# Mutating a helical minibinder against an oomycete cyclin-like protein

The target is a cyclin-like domain-containing protein from Oomycota, possibly a single domain of it.

Target sequence: MKFKEELIVRRKGCDFIEKMSKALDLPKLAQISADYYFHRFYMRQSLVRYDKYLVSAACVLLASKVEESPKKIGYIAKEYISVRKSVEKDSVFAIQKHDQQKVAGRIISMEGVLLHTMAYDLTITHPYKFINEKVDRVVRLQRLSDEETKRQSGKIKQVAWSFLNDSAYTLACLRLDSNELAAGAVYLAGLYENYVPEDLCAEEAKAGHRTTTISIMK

Starting minibinder, 94 residues: SEEYLRRLFRAVVDDIEEFMREKLRDVSPDDPDVRRARRLLDKTRRYAERGDYEAAFMYFVQFVRSLKAVGLEKEVRFYLFYLGVALNELLRAQ

Folding the sequences together gives this model.
Amino acid sequence: MKFKEELIVRRKGCDFIEKMSKALDLPKLAQISADYYFHRFYMRQSLVRYDKYLVSAACVLLASKVEESPKKIGYIAKEYISVRKSVEKDSVFAIQKHDQQKVAGRIISMEGVLLHTMAYDLTITHPYKFINEKVDRVVRLQRLSDEETKRQSGKIKQVAWSFLNDSAYTLACLRLDSNELAAGAVYLAGLYENYVPEDLCAEEAKAGHRTTTISIMK
Amino acid sequence: SEEYLRRLFRAVVDDIEEFMREKLRDVSPDDPDVRRARRLLDKTRRYAERGDYEAAFMYFVQFVRSLKAVGLEKEVRFYLFYLGVALNELLRAQ
């Protein structure tokens, strides 16, 4: 599969998970866990063999239980049908009548495939808990000690949280552990808030980028 | 690998250009915020094609920030992680 097609499939899957999570009023962490399960599934399974929207619904079902925000399967099936019709308006799926109980059965069966594919390892260490530590370390290394620095530190933390949410749309959770993922988010937040000038001009970026890149991975 | 990273930059830029064409179809091409965003994305592409992936990534960061002015920043921010992870892997291999 072309790089472009994989990016599109993974983005569409995560967009679908977000839409379902909002329709089901799931907490953000449950949505993020569903994204992680989606990416783990397609690390080991063909993007063509399994329907991305059915897999997404199974990821939502599983994540809702793991994150202690369970929803009745009937509601999940109902919202799956509704959301899928909206994202595939011109498809055969959008035209067909759907038996909610048969759809629920398909989602449950897909959850079984999902669980088997992941070898029943549902463990997620969410990276958000590492943000404060990483920002505090960066602030101390820069020797910023005034009130403006404290205000900037709070903004960097907020932006890093947003970047961690963004990372769930990507393969980052398969390539980086939670600690590294938080470091990457803080690094990007620093770039965003500090205008890139001192840390990342072209010549300085070669030396500083390599050092910061190593920190992201550790 | 370098070939993977070049392909990834190209794929990301192509996808974003298509996305912007659709989302901004009713906005004047002479809009200064749109022009700035397009210039930054074009620089991203050109530096990546030259093999200067660090410079390409820096212009990509500026590009993503520029999309705030047209309301599309959140839609593309996740590409920062796709490109950032791939760039980091290349630099570690060197």

The site is mostly helical. Binder helix 4 lies across target F163, T170, L176 and L188, flanked by salt bridges to target R11, D166 and R175. Binder helix 3 covers the neighboring target residues L191, Y192 and Y195. All structures and binding effects here are computed and await experimental testing.

Each candidate is built on the baseline, the best design so far, and compared with it. Mutated residues belong to the binder, and their contact partners to the target.

## 1. D14S/L80F/Y82A/N88F

Binder Y82 rests on target L7, T170 and L171, and L80 on F163. N88 grazes M217, and D14 has no stable partner. The candidate shows a predicted loss of affinity.

F80 adds L188 and F88 reaches G184, Y187 and T213, but neither S14 nor A82 engages the target. Losing the tyrosine's packing may outweigh the additions.

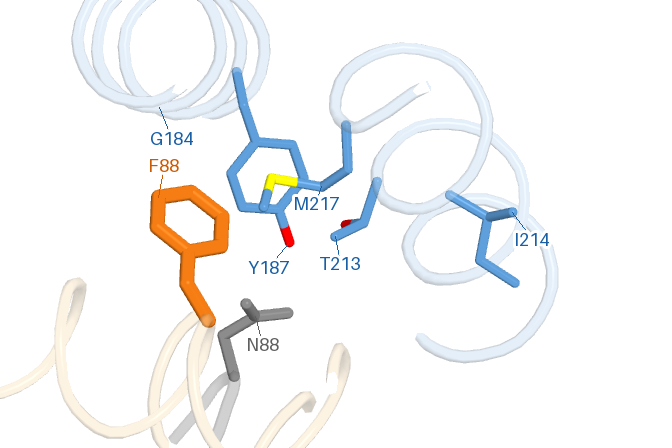
N88F beside target G184, Y187 and T213, with the old side chain gray, the new one orange and target residues blue. Each close-up shows one of several predicted models, with close polar atoms joined by dashes; the text goes by what most predictions agree on, which may be fewer bonds.

## 2. F57L/R77Y/L80F/Y82F

Binder R77 forms a salt bridge with target D166 and, like L80, touches F163. F57 covers L188, and Y82 spans L7, T170 and L171. Modelled binding drops sharply.

Y77 stays against F163 and D166 without the charge pair, and F82 loses L7. L57 shifts to L191, while F80 adds L188 and Y192. The broken salt bridge is one plausible cause.

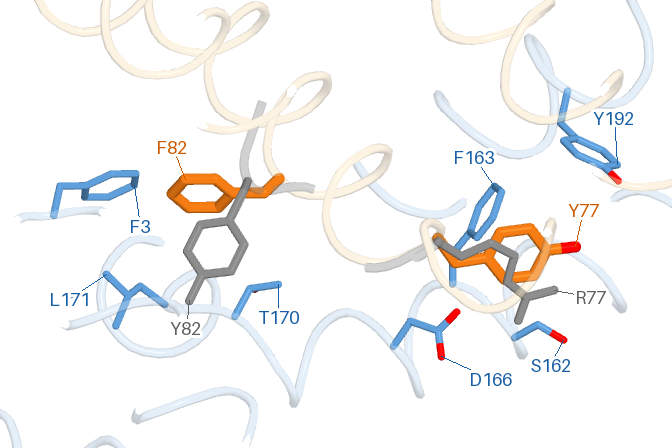
Y82F and R77Y with target F163, D166, T170 and L171.

## 3. E54D/R65M/F78R/R92W

Binder E54 lies against target K206, R65 against Y192 and Y195, and F78 against R11, while R92 brushes M217. This variant is predicted to bind about as well, so the starting design remains the baseline.

R78 pairs with target D15 and contacts D166 and Y169. M65 keeps both tyrosines, W92 finds I214, and D54 loses K206. Gains and losses may cancel.

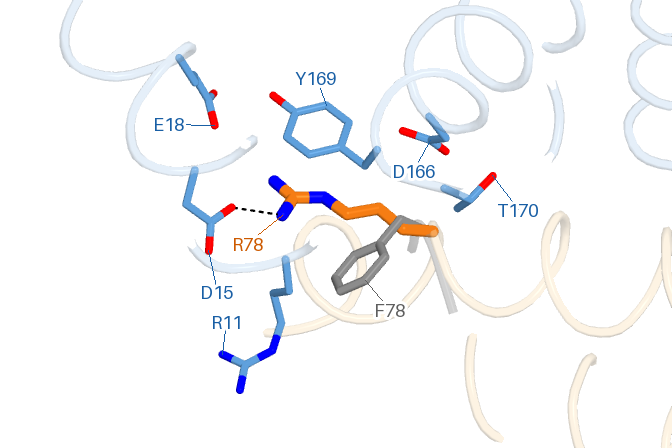
F78R among target R11, D15, D166 and Y169.

## 4. F57Y/F78H/N88D

Binder F57 sits on target L188, F78 sits on R11, and N88 just reaches M217. Predicted affinity improves, and all three mutations enter the baseline.

H78 settles against D166, Y169 and T170, D88 meets I214, and Y57 only skims L188 and L191. Binder V64 and L80 also gain target Y192. Histidine may suit its fairly polar surroundings, although no mutation can be credited alone.

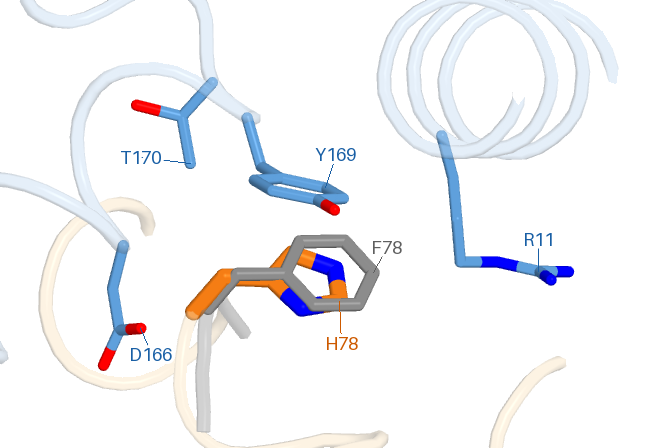
F78H with target R11, D166, Y169 and T170.

## 5. R36N/R65M/E89R

Binder R36 and E89 form salt bridges with target E198 and R175, respectively, and R65 hydrogen-bonds to the Y192 backbone. Computed binding falls steeply.

All these polar links disappear, although M65 still lies on Y192 and Y195. R89 places a positive charge beside R175. Because R65M is tolerated in candidate 3, this repulsion and the lost salt bridges are the likelier causes.

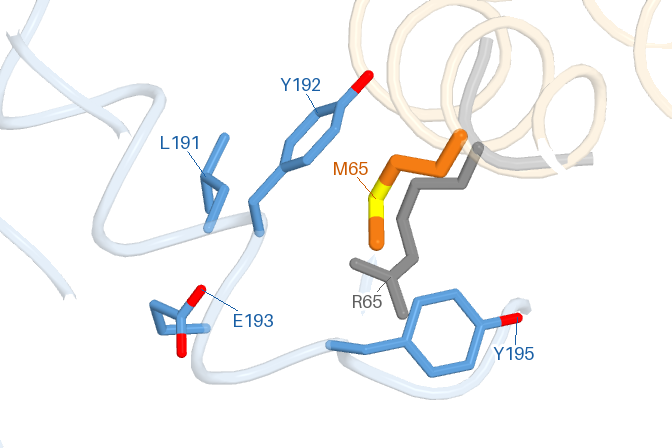
R65M beside target Y192 and Y195.

## 6. Y4W/Y79V/F81R

Binder F81 occupies a largely nonpolar pocket formed by target F163, S167, A172, L181, G184, A185 and L188. Y79 touches L7, and Y4 touches F3 and hydrogen-bonds to R175. The variant is predicted to bind far worse.

No reliable bound arrangement emerges, so its contacts are unknown. Burying arginine's charge in that pocket is probably costly, though the tyrosine replacements may also contribute.

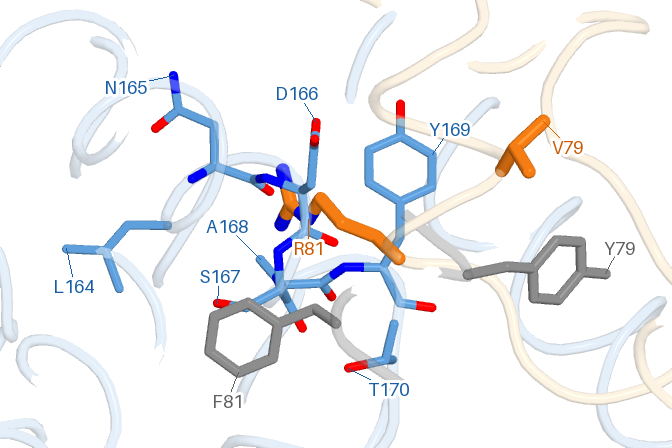
F81R and Y79V laid onto the baseline pose, with target D166, S167, Y169 and T170.

## 7. D15E/R65Y/F81A

Binder D15 pairs with target R11, R65 bonds to the Y192 backbone, and F81 fills the pocket by F163 and L188. Predicted affinity is about level, and the baseline stands.

E15 keeps the salt bridge, Y65 lies on Y192 and Y195, and A81 retains only S167. An aromatic ring at 81 appears dispensable, although the accompanying mutations could be compensating.

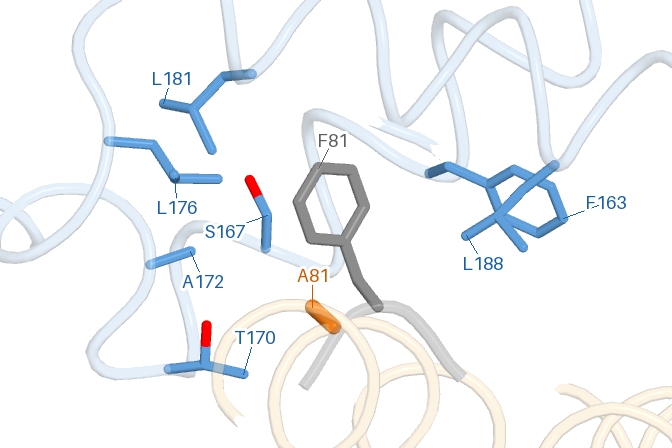
F81A among target F163, S167, L181 and L188.

## 8. E54D/H78F/Y82F/V85F

Binder H78 contacts target D166, Y169 and T170, and Y82 contacts L7, T170 and L171. V85 rests on R175 and L176, while E54 has no regular partner. Binding weakens in the model.

F78 trades T170 for R11, F82 loses L171, F85 keeps the valine's partners, and D54 grazes A205. Binder F81 also loses target F163. Removing polar groups at 78 and 82, or adding bulk at 85, may unsettle helix 4.

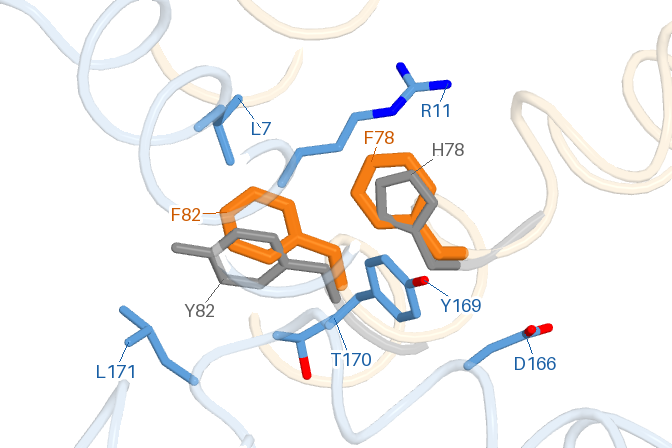
H78F and Y82F with target L7, R11, D166, Y169 and T170.

## 9. D88S

Binder D88 sits against target I214. The D88S variant is predicted to bind worse.

Serine loses I214 and only brushes T213 and M217, and a new salt bridge from binder E54 to target R210 does not make up the difference. This single mutation shows that aspartate is preferred to serine here, perhaps for its reach or charge.

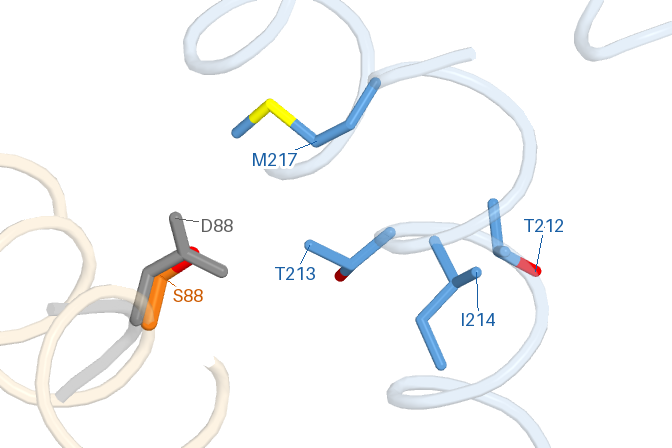
D88S near target T213, I214 and M217.

## 10. R7Y

Binder R7, on helix 1, leans on target F3. The mutation brings a predicted affinity loss.

Y7 keeps F3 and adds a hydrogen bond to the M1 backbone. The contacts do not explain the decline.

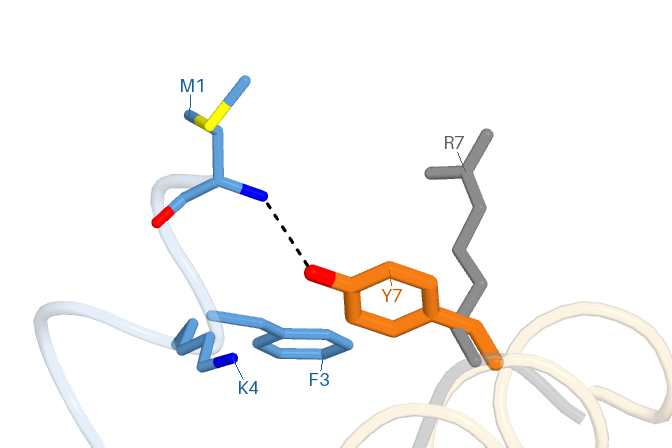
R7Y beside target M1, F3 and K4.

## 11. R77M/Y79H/F81Q

Binder R77 touches target F163 and pairs with D166, Y79 touches L7, and F81 fills the pocket. Modelled binding drops severely.

The binder cannot be placed on the target with confidence. As in candidate 6, a polar side chain at 81 may be poorly accommodated. However, both candidates also replace Y79, and this one removes the charge that pairs with D166.

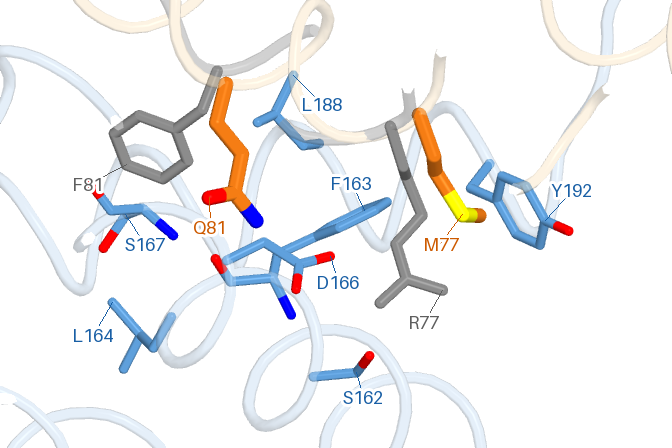
F81Q and R77M with target F163, D166, S167 and L188.

## 12. L8I/L40M/D88Q/E89D

Binder L8 skims target F3 and L7, L40 touches E198, D88 touches I214, and E89 pairs with R175. This variant is expected to bind less well.

D89 preserves the salt bridge, but Q88 moves to M217, I8 disengages and M40 scarcely reaches E198. Given candidate 9, losing the aspartate at I214 is a likely contributor.

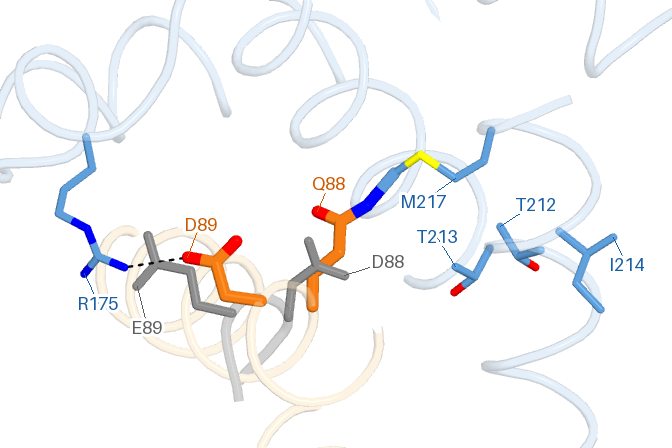
D88Q and E89D with target R175, I214 and M217.

## 13. V61Y/Q62L/D88H/E89Y

Binder V61 and Q62 rest on target Y192 and Y195, respectively. D88 contacts I214, and E89 pairs with R175. The predicted affinity loss is large.

Y61 and Y89 hydrogen-bond to the backbones of L191 and R175, while L62 only grazes Y195 and V196 and H88 shifts to M217. The new bonds apparently cannot replace the salt bridge and the I214 contact.

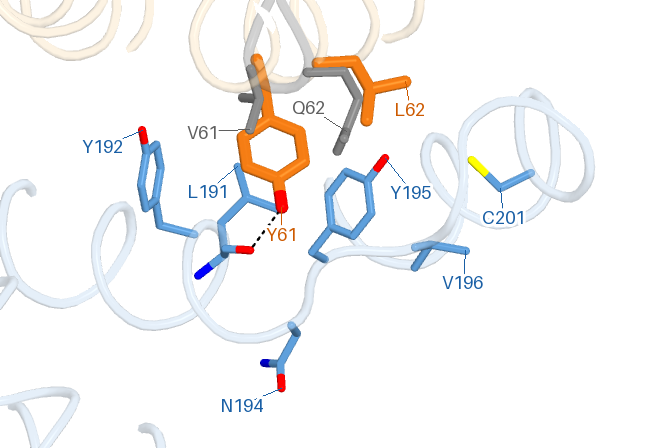
Q62L and V61Y beside target L191, Y192 and Y195.

## 14. F81M

Binder F81 contacts target F163, S167, A172, L181, G184, A185 and L188. With methionine there, computed binding rises, and F81M joins the baseline.

M81 keeps every partner except A172, which binder Y82 picks up. The gain belongs to this mutation alone. A flexible nonpolar chain probably fits the pocket more comfortably than a rigid ring.

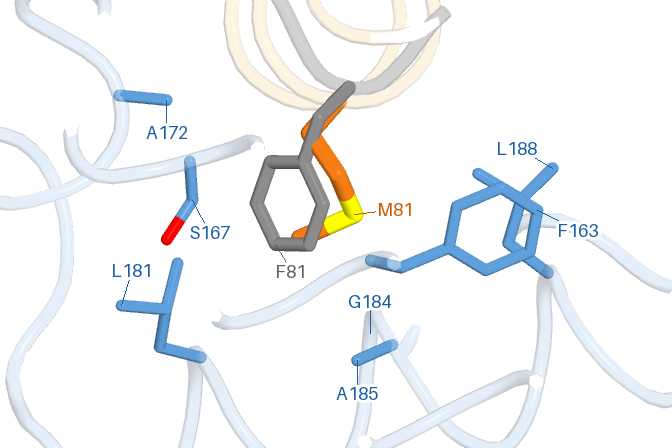
F81M among target F163, S167, L181, A185 and L188.

## 15. R7A/R39L/Y79F

Binder R7 lies on target F3, R39 pairs with E198, and Y79 lies on L7. The variant is predicted to bind much worse.

A7 hardly reaches F3, L39 loses the salt bridge, and F79 leaves L7 for a glancing contact with R11. Binder Y4, L8 and A11 also lose contacts, which suggests that the mutations together loosen helix 1 from the target.

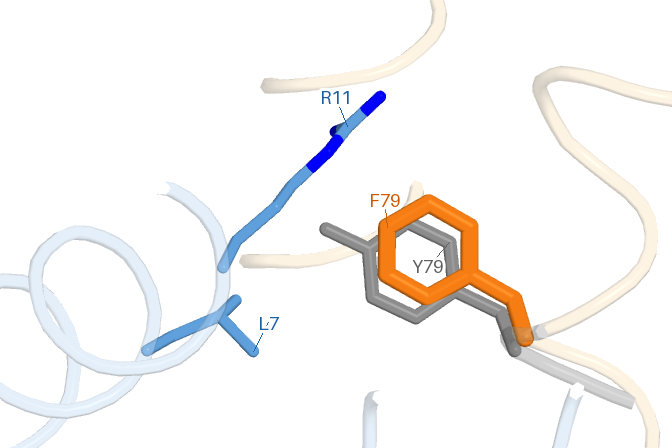
Y79F with target L7 and R11.

## 16. A55P/V61I/Q62G/G84L

Binder A55 grazes target A205, V61 touches Y192, and Q62 hydrogen-bonds to Y195 and the E198 backbone. G84 has no stable partner. Predicted affinity increases, and all four mutations are carried forward.

P55 meets A202, I61 spans L191, Y192 and Y195, and L84 covers G184 and Y187. G62 gives up the glutamine's bonds, but the backbone of binder M58 now bonds to Y195. Broader nonpolar packing plausibly explains the combined gain.

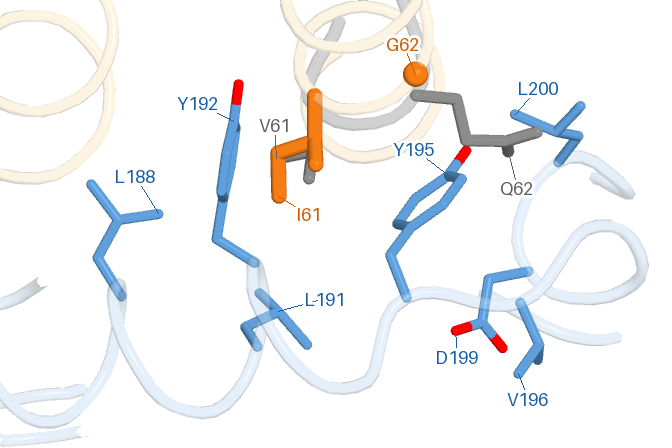
Q62G and V61I beside target L191, Y192 and Y195.

## 17. P55E/L84H/E89P

Binder P55 contacts target A202, L84 covers G184 and Y187, and E89 pairs with R175. Binding declines in the model.

E55 adds a salt bridge to K206 and H84 keeps the leucine's partners, but P89 disengages and binder D88 loses I214. Besides removing a charge pair, proline may distort the end of helix 4.

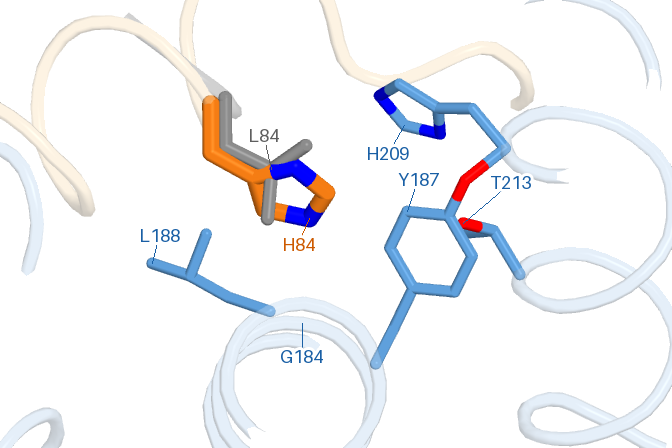
L84H with target G184, Y187 and L188.

## 18. A11S/V64A/Y82W/D88N

Binder A11 touches target F3 and K4, V64 touches Y192, and D88 touches I214. Y82 spans L7, T170, L171, A172 and R175. This variant is predicted to bind more weakly.

S11 loses K4, A64 scarcely reaches Y192, W82 loses A172 and R175, and N88 moves to M217. These scattered packing losses may add up.

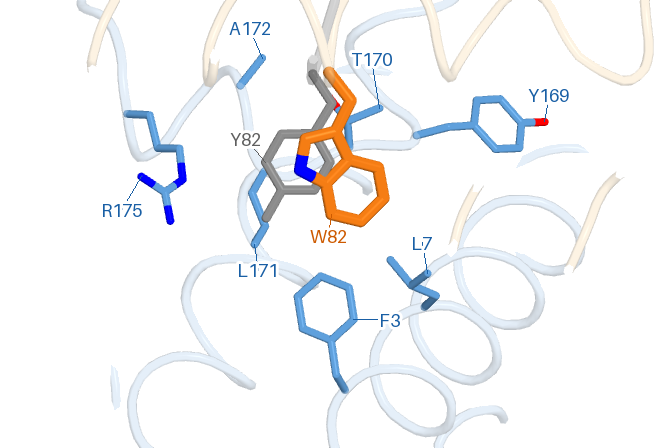
Y82W among target L7, T170, L171, A172 and R175.

## Final design and target preferences

Candidate 16 is the best design overall, carrying A55P/F57Y/V61I/Q62G/F78H/F81M/G84L/N88D. It is predicted to bind far better than the starting design, and its interface is modelled with confidence.

Final sequence: SEEYLRRLFRAVVDDIEEFMREKLRDVSPDDPDVRRARRLLDKTRRYAERGDYEPAYMYFIGFVRSLKAVGLEKEVRHYLMYLLVALDELLRAQ

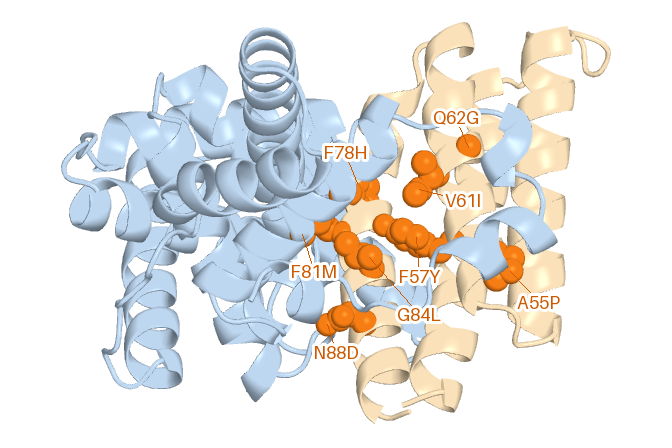
The final complex, with the target pale blue, the binder pale orange and side chains that differ from the start as orange spheres.

The predictions favor a nonpolar center on binder helix 4. Methionine is the best residue tried at 81, in the pocket lined by target F163, L181 and L188. Around it, binder L84 covers target G184 and Y187, I61 meets target L191, Y192 and Y195, and H78 faces target D166 and Y169. These three are supported only as parts of combined changes.

Toward the edges, the predictions favor aspartate at binder 88 beside target I214, and arginine over tyrosine at binder 7 beside target F3. They also support keeping binder R77 and E89 opposite target D166 and R175, and tyrosines at 79 and 82 against target L7, although these four are never mutated alone.

The changes to avoid, on the same largely combined evidence, are charged or polar side chains at 81, a positive charge facing target R175, and proline at 89. Extra contacts alone do not ensure better predicted binding, especially when they come at the cost of established ones.